Client: The target is the bacterial aminoglycoside nucleotidyltransferase ANT(2'')-Ia.

Target sequence: MNDLHLALLGSLLRAADRRRLPLWIGGGWAIDARLGRITRPHDDLDLTFPGERRAEFEEMITELGGQVGEETDYGFLAEVRGVLLDCEPAWWTGHAYEVTGAPRGACPEQAEGQLGDLRLRCSSWEAVAWDYLYYGDEVPVSQWPAKHHHSYALVRAALGDEAMERLRVAFSAHRTP

Starting binder: MTLAELIKYYRENGVSSSEIYLILINLLIRDGFSEEEIFEEIAAAAKEQGISISKEEFEKLYDIAIFSRRYRLLR

Predicted starting complex, target first:
């Protein structure tokens, strides 16, 4: 399962590099990439792509034998080699790509993750933490599956209590109109 | 890059005016600008690019930015 995801991720990154199309891995895979080790089984690939280049990214998926699927409120789902891709746009600000509603620096230009020989761009620790804050807003923490408790604990450990508290304060302000 | 230059960039990349304004609104909300400040900044930037946004169109897009769930929820 993870071997299939890693092989596909390598194929996606090579195809994107040929197009000079930056991609960022998100979610649980971003955590593992930033830690440099696989910490649990993963079910899908969370990808962030340049929103103004969406058609190019969809073409890339199709060229890899994948199928673009359901439109979501934020982006779209796709499937390649039986692996679900959960695709979310980032938008160019003049100096960096940013994800709507996420903290600054969600899409670091440098490839900061490592999985085996694969070096890759991935969501910042703050952006991953922000995803868990959104999830907690929709799903009570007591109802979280074990994988999310596991992953959120790793994120909190990486950021530390002070940074996490700053993010919680910022998130509360962000959610209050 | 200025907001006007960013509008130009997105127009050149075929992004619709409505989506461009949503992108800019979300960036300025994150940076802590008030609704009135955001309208002023975007209207001025649009004017520099030879286009305009009405207050009514802006308010509709601002409501979408505030109330829409346009973010990825963990699976």
């Amino acid at each position: 399962m993870n071997d299939l995801h890693l092989a596909l991720l390598g194929s996606l990154l090579r195809a994107a590099d040929r197009r000079r199309l930056p991609l960022w891995i998100g979610g649980g895979w971003a955590i593992d990439a930033r830690l440099g080790r696989i910490t649990r089984p993963h079910d899908d690939l969370d990808l962030t792509f340049p929103g103004e280049r969406r058609a190019e990214f969809e073409e890339m998926i199709t060229e890899l034998g994948g199928q673009v699927g359901e439109e979501t409120d934020y982006g779209f789902l796709a499937e390649v080699r039986g692996v679900l891709l959960d695709c979310e746009p980032a938008w160019w600000t003049g100096h960096a790509y940013e994800v709507t509603g996420a903290p600054r620096g969600a899409c670091p230009e440098q490839a900061e993750g490592q999985l085996g020989d694969l070096r890759l761009r991935c969501s910042s620790w703050e952006a991953v933490a922000w995803d868990y804050l959104y999830y907690g807003d929709e799903v009570p923490v007591s109802q979280w599956p074990a994988k999310h408790h596991h992953s959120y604990a790793l994120v909190r450990a990486a950021l530390g209590d002070e940074a996490m508290e700053r993010l919680r304060v910022a998130f509360s302000a962000h959610r209050t109109p | 890059m200025t907001l006007a230059e960013l509008i130009k960039y997105y127009r050149e990349n075929g992004v619709s005016s409505s989506e461009i304004y949503l992108i800019l609104i979300n960036l300025l909300i994150r940076d802590g600008f008030s609704e009135e400040e955001i309208f002023e900044e975007i209207a001025a930037a649009a004017k520099e690019q030879g286009i305009s946004i009405s207050k009514e169109e802006f308010e509709k897009l601002y409501d979408i930015a505030i109330f829409s769930r346009r973010y990825r929820l963990l699976r």

Consultant: All structures and binding effects here are computed predictions, not laboratory measurements.

Client: What happens to binding if we go with L6→Y + L73→V in the binder?

Consultant: It is predicted to get much weaker. In helix 1, Y6 rests on target T93 just as leucine does. In the tail loop, the shorter V73 loses leucine's contact with target Y135 and E138, which may be the costlier substitution.

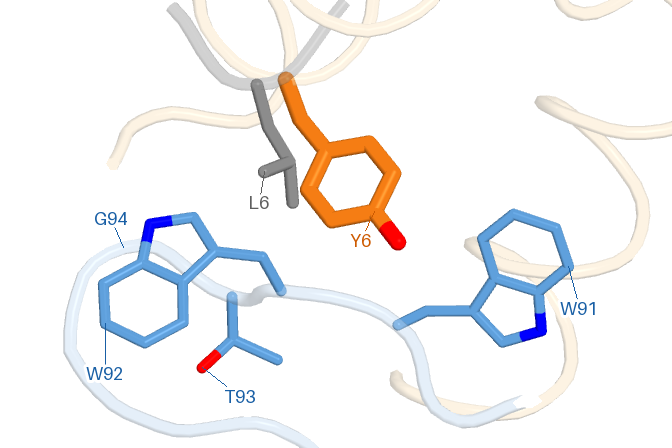
L6→Y near target W92 and T93, with the old side chain gray, the new one orange and target residues blue. The close-ups each come from a single predicted structure, whose polar contacts are dashed; some don't hold up in repeat predictions, and the text doesn't count them.

Client: Can you tell me whether N13→Q + E19→D improves or worsens binding?

Consultant: Worsens it, in the prediction. Q13 in helix 1 still meets target E52, but the shorter D19 in helix 2 no longer reaches target W91. Binder R69 and Y71 also lose their polar bonds to target E138.

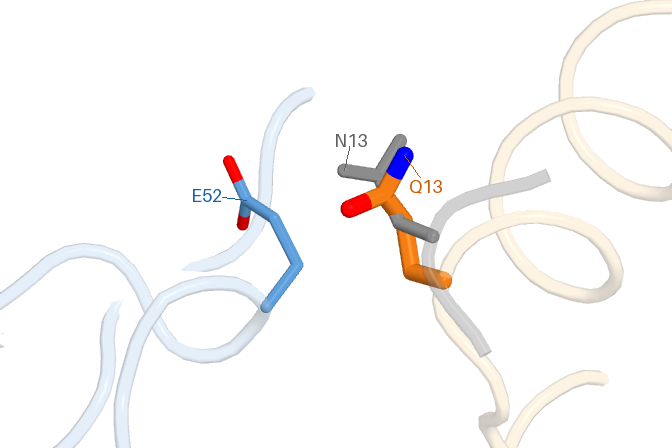
N13→Q beside target E52.

Client: Would switching to D31→F + I66→P + R69→L improve our hit?

Consultant: No, a large predicted setback, with no reliable placement on the target. The substitutions remove the charges that pair D31 in helix 2 with target R104 and tail residue R69 with target E138. Proline may also distort helix 4, where I66 touches target P177.

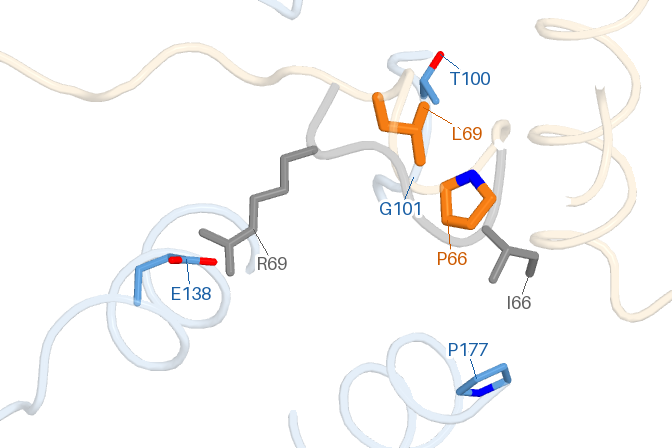
R69→L + I66→P, overlaid on the earlier pose, near target E138 and P177.

Client: How does L27→F + D31→E look for binding?

Consultant: Promising: predicted binding improves, making this the best design so far. In helix 2, leucine touches only target T93, while the broader F27 ring also reaches W91, E98 and T100. E31 keeps the salt bridge to target R104. Fuller coverage of this patch is the likely benefit, though neither substitution is tried alone.

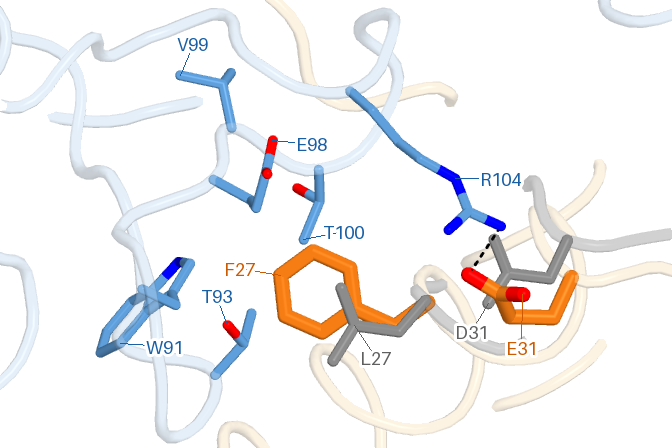
L27→F + D31→E among target W91, T93, E98, T100 and R104.

Client: Building on that, what happens with Y10→I + E31→M + S68→G?

Consultant: Predicted binding drops sharply, and the pose becomes uncertain. Isoleucine cannot reproduce the hydrogen bond from Y10 in helix 1 to the backbone of target W92, and methionine cannot form a salt bridge with target R104. S68 has no lasting contact, but glycine might loosen the tail.

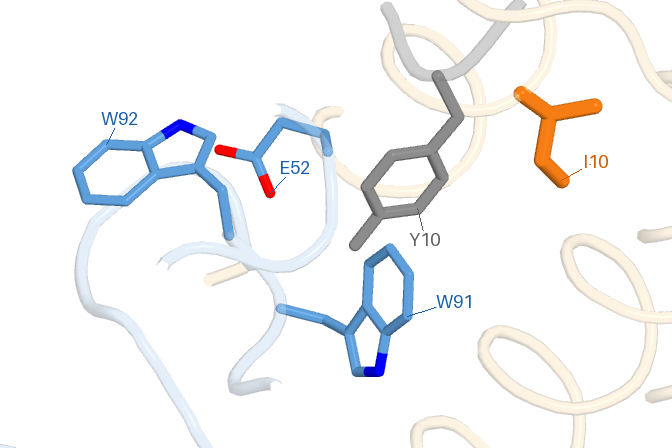
Y10→I, overlaid on the earlier pose, near target E52, W91 and W92.

Client: Does R72→K + L74→M help or hurt?

Consultant: It hurts badly in the model, and the binder shifts. Tail residue R72 lies against target D46 and Y74, hydrogen-bonds to the backbones of L47 and D86, and pairs with E88. Lysine keeps the charge but touches only target Y74, suggesting that arginine's branched tip matters. M74 leaves leucine's niche among target D131, Y132, Y135 and H148, meeting just Y135 and E138.

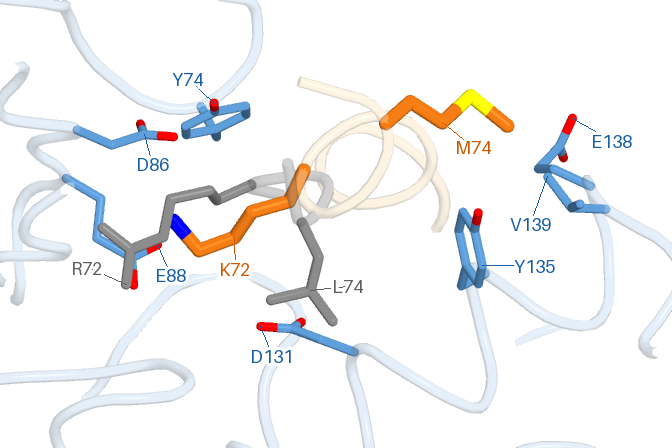
R72→K + L74→M near target Y74, D86, E88, Y135 and E138.

Client: Would swapping the best design so far for the Y9→H + E31→D + Y71→Q variant be an improvement?

Consultant: Yes, a predicted improvement, and we carry it forward. In helix 1, H9 preserves tyrosine's contacts with target E52 and W92, while D31 still pairs with target R104. In the tail, Q71 gives up broad aromatic packing and a hydrogen bond to target D131, but stays against Y134 and bonds to the G101 backbone. These contacts don't clearly explain the gain.

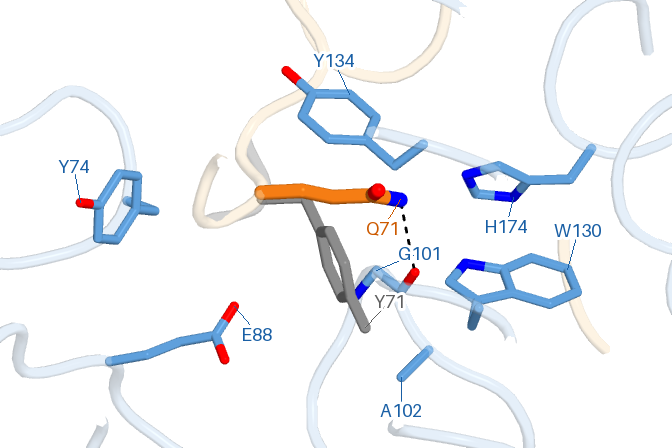
Y71→Q near target G101, W130 and Y134.

Client: How does R30→A + S68→A look?

Consultant: Poor; predicted binding deteriorates. R30 in helix 2 forms a salt bridge with target E98, bonds to the A102 backbone and lies along P103 and R104. Alanine loses all of this, and a new backbone hydrogen bond from A68 to target R175 apparently cannot compensate.

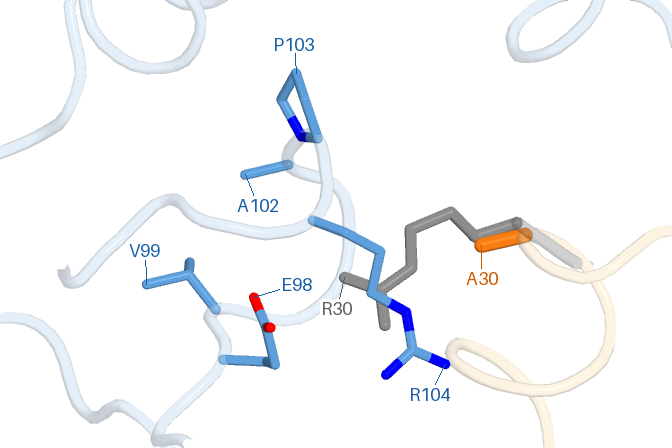
R30→A near target E98, A102, P103 and R104.

Client: What happens if we go with Y10→D + R70→F?

Consultant: Binding is expected to be far weaker, with no dependable pose. Aspartate replaces a ring resting on target W91 and E52 with a negative charge that could repel E52. Phenylalanine cannot supply tail residue R70's hydrogen bond to the backbone of target D73.

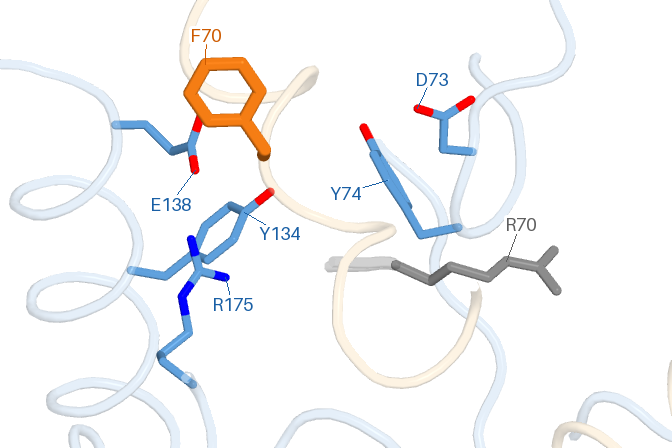
R70→F, overlaid on the earlier pose, near target D73 and Y74.

Client: Is R69→K + R72→L better or worse for binding?

Consultant: Worse, as modelled. K69 only grazes target Y134, which arginine lies against. L72 touches target D73 and Y74 but forfeits the backbone bonds and the E88 salt bridge. A hydrophobic side chain seems ill suited to this acidic pocket.

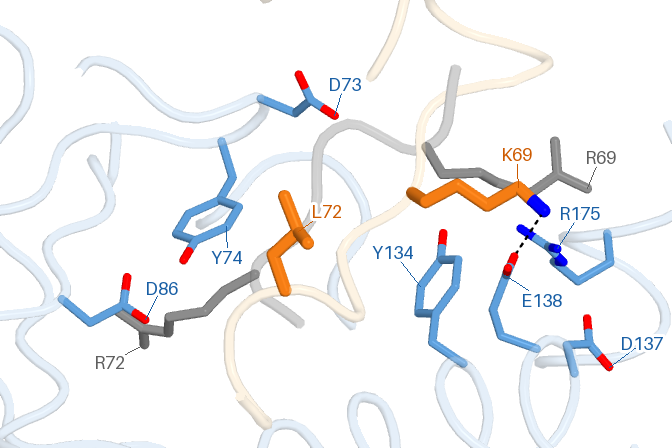
R72→L + R69→K near target D73, Y74, D86 and Y134.

Client: Would H9→N + Y10→L improve our hit?

Consultant: No, a predicted setback. N9 loses histidine's hydrogen bond to target E52 and hardly reaches W92. L10 still covers target E52 and W91, but has no hydroxyl for the W92 backbone. Helix 1 seems to benefit from rings that can also hydrogen-bond.

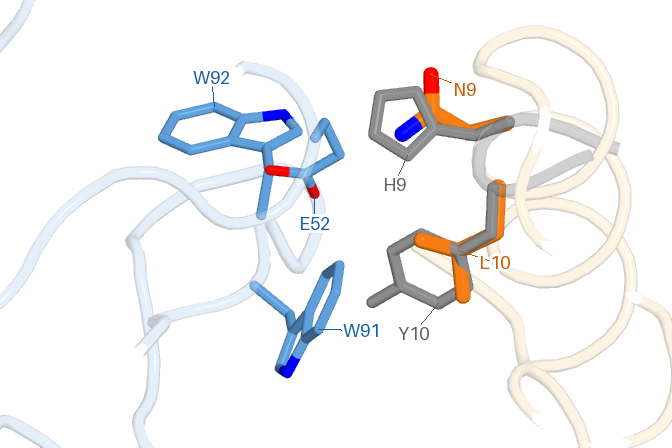
Y10→L + H9→N beside target E52, W91 and W92.

Client: How does F27→L + I29→L + R72→Y look?

Consultant: Unfavorable; computed binding declines. L27 shrinks back to touching target T93 alone, and position 29 in helix 2 skims target P177 either way. Y72 abandons the acidic pocket for target Y134 and Y135. Either loss could contribute.

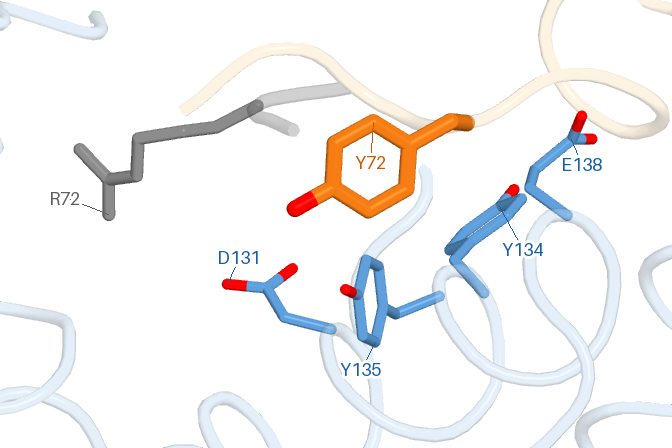
R72→Y, with the old binder overlaid on the new pose, near target Y134 and Y135.

Client: What happens to binding with S16→T + R30→A + S68→A?

Consultant: It weakens in the prediction. Neither loop position, 16 or 68, holds a lasting contact before or after. A30 again loses target E98 and its neighbors, and binder L73 slips off target Y134, Y135 and E138. Losing R30 is a plausible cause, although S68→A accompanies it both times.

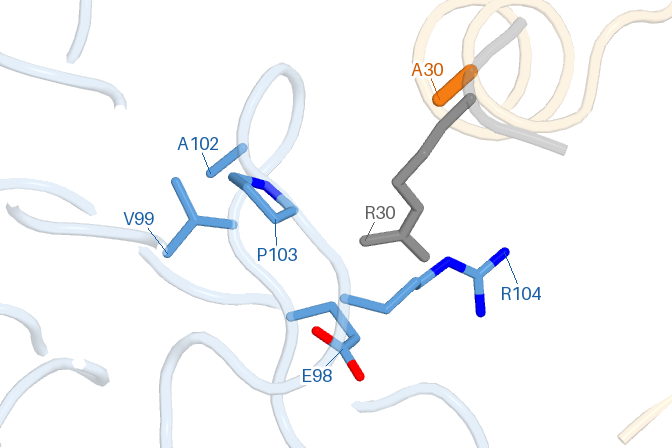
R30→A beside target E98, P103 and R104.

Client: Can you tell me whether I23→V + Q71→E improves or worsens binding?

Consultant: Neither; the prediction looks neutral, so we keep the best design so far. In helix 2, the smaller V23 retains target W91 but loses T100. E71 leaves target G101 and Y134, just brushing D73 and Y74. New hydrogen bonds from binder S68 to target D73 and R175 may offset these losses.

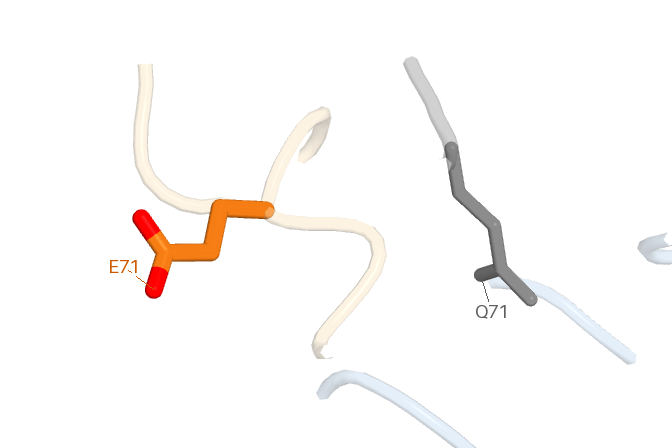
Q71→E, with the old binder overlaid on the new pose and no target residue close enough to draw.

Client: Would the Q71→N + L73→M variant be an upgrade?

Consultant: No, it's predicted to be a lateral change, and we don't adopt it. N71 keeps target Y134 but loses the G101 bond, suggesting that bond is dispensable. M73 loses target Y134 yet still reaches Y135 and E138, which the shorter valine does not.

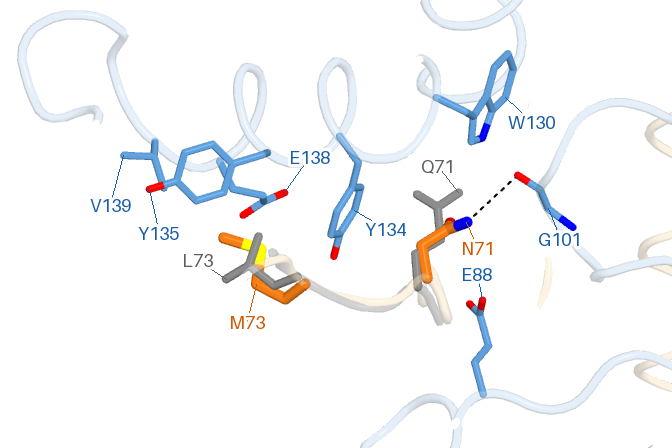
Q71→N + L73→M near target G101, Y134, Y135 and E138.

Client: How does N13→H + Y62→L + R69→E look for binding?

Consultant: Poor; modelled binding falls. H13 still touches target E52, and position 62 in helix 4 has no stable target contact either way. E69 turns a possible repulsion from target R175 into a salt bridge, but loses Y134. Binder M1, V15 and I23 also lose contacts, so the attractive charge pair cannot be judged alone.

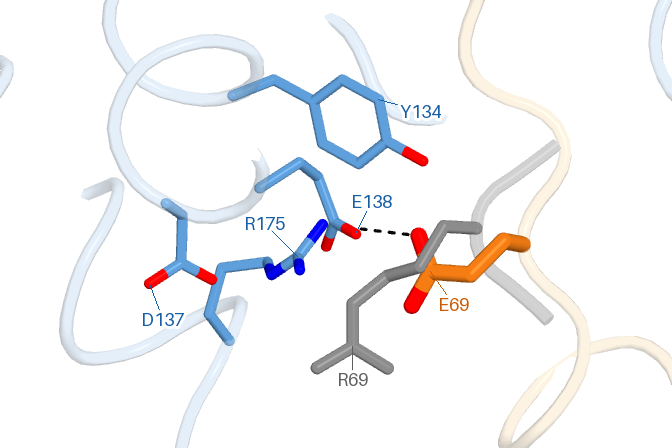
R69→E near target Y134 and R175.

Client: What happens if we go with D31→L + Q71→I + R72→Y?

Consultant: Predicted binding gets much weaker, and no trustworthy pose emerges. L31 cannot pair with target R104, I71 lacks a polar side chain for target G101, and Y72 removes the charge suited to target E88. Their separate costs are unknown.

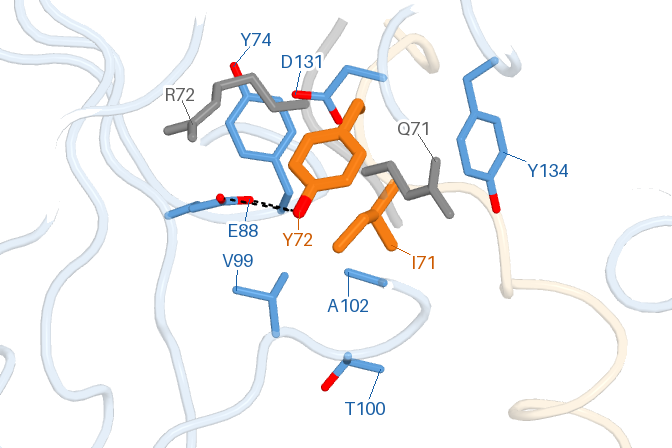
R72→Y + Q71→I near target Y74, E88 and Y134.

Client: Which design comes out best?

Consultant: The one from step 7, carrying Y9→H + L27→F + Y71→Q, with position 31 back to aspartate. It is predicted to bind far better than the start, with a confidently modelled interface.

Its sequence: MTLAELIKHYRENGVSSSEIYLILINFLIRDGFSEEEIFEEIAAAAKEQGISISKEEFEKLYDIAIFSRRQRLLR

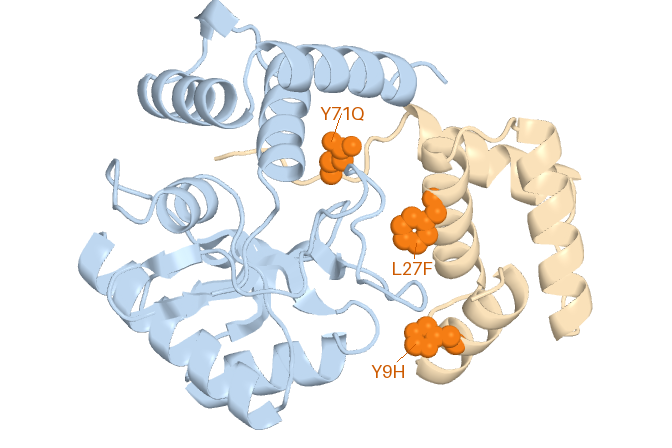
The final complex, with the target pale blue, the binder pale orange and side chains that differ from the start as orange spheres.

Client: So what does this target want from a binder?

Consultant: The predictions favor hydrogen-bonding rings at binder positions 9 and 10, against target E52, W91 and W92, and phenylalanine at 27, across target W91, T93, E98 and T100. Beside these, they favor arginine at 30 for target E98 and either acidic residue at 31 for target R104.

In the tail, they favor arginine at 72 for the acidic pocket around target E88, leucine or methionine at 73 against target Y135 and E138, and leucine at 74 near target Y132 and H148. Binder R75, never varied, pairs with target D86. Position 71 tolerates several polar side chains.

Every variant that replaces Y10, R30 or R72, or removes the acid at 31, is predicted to bind worse. Those substitutions always come with others, so individual blame is an inference, but they are the ones to avoid.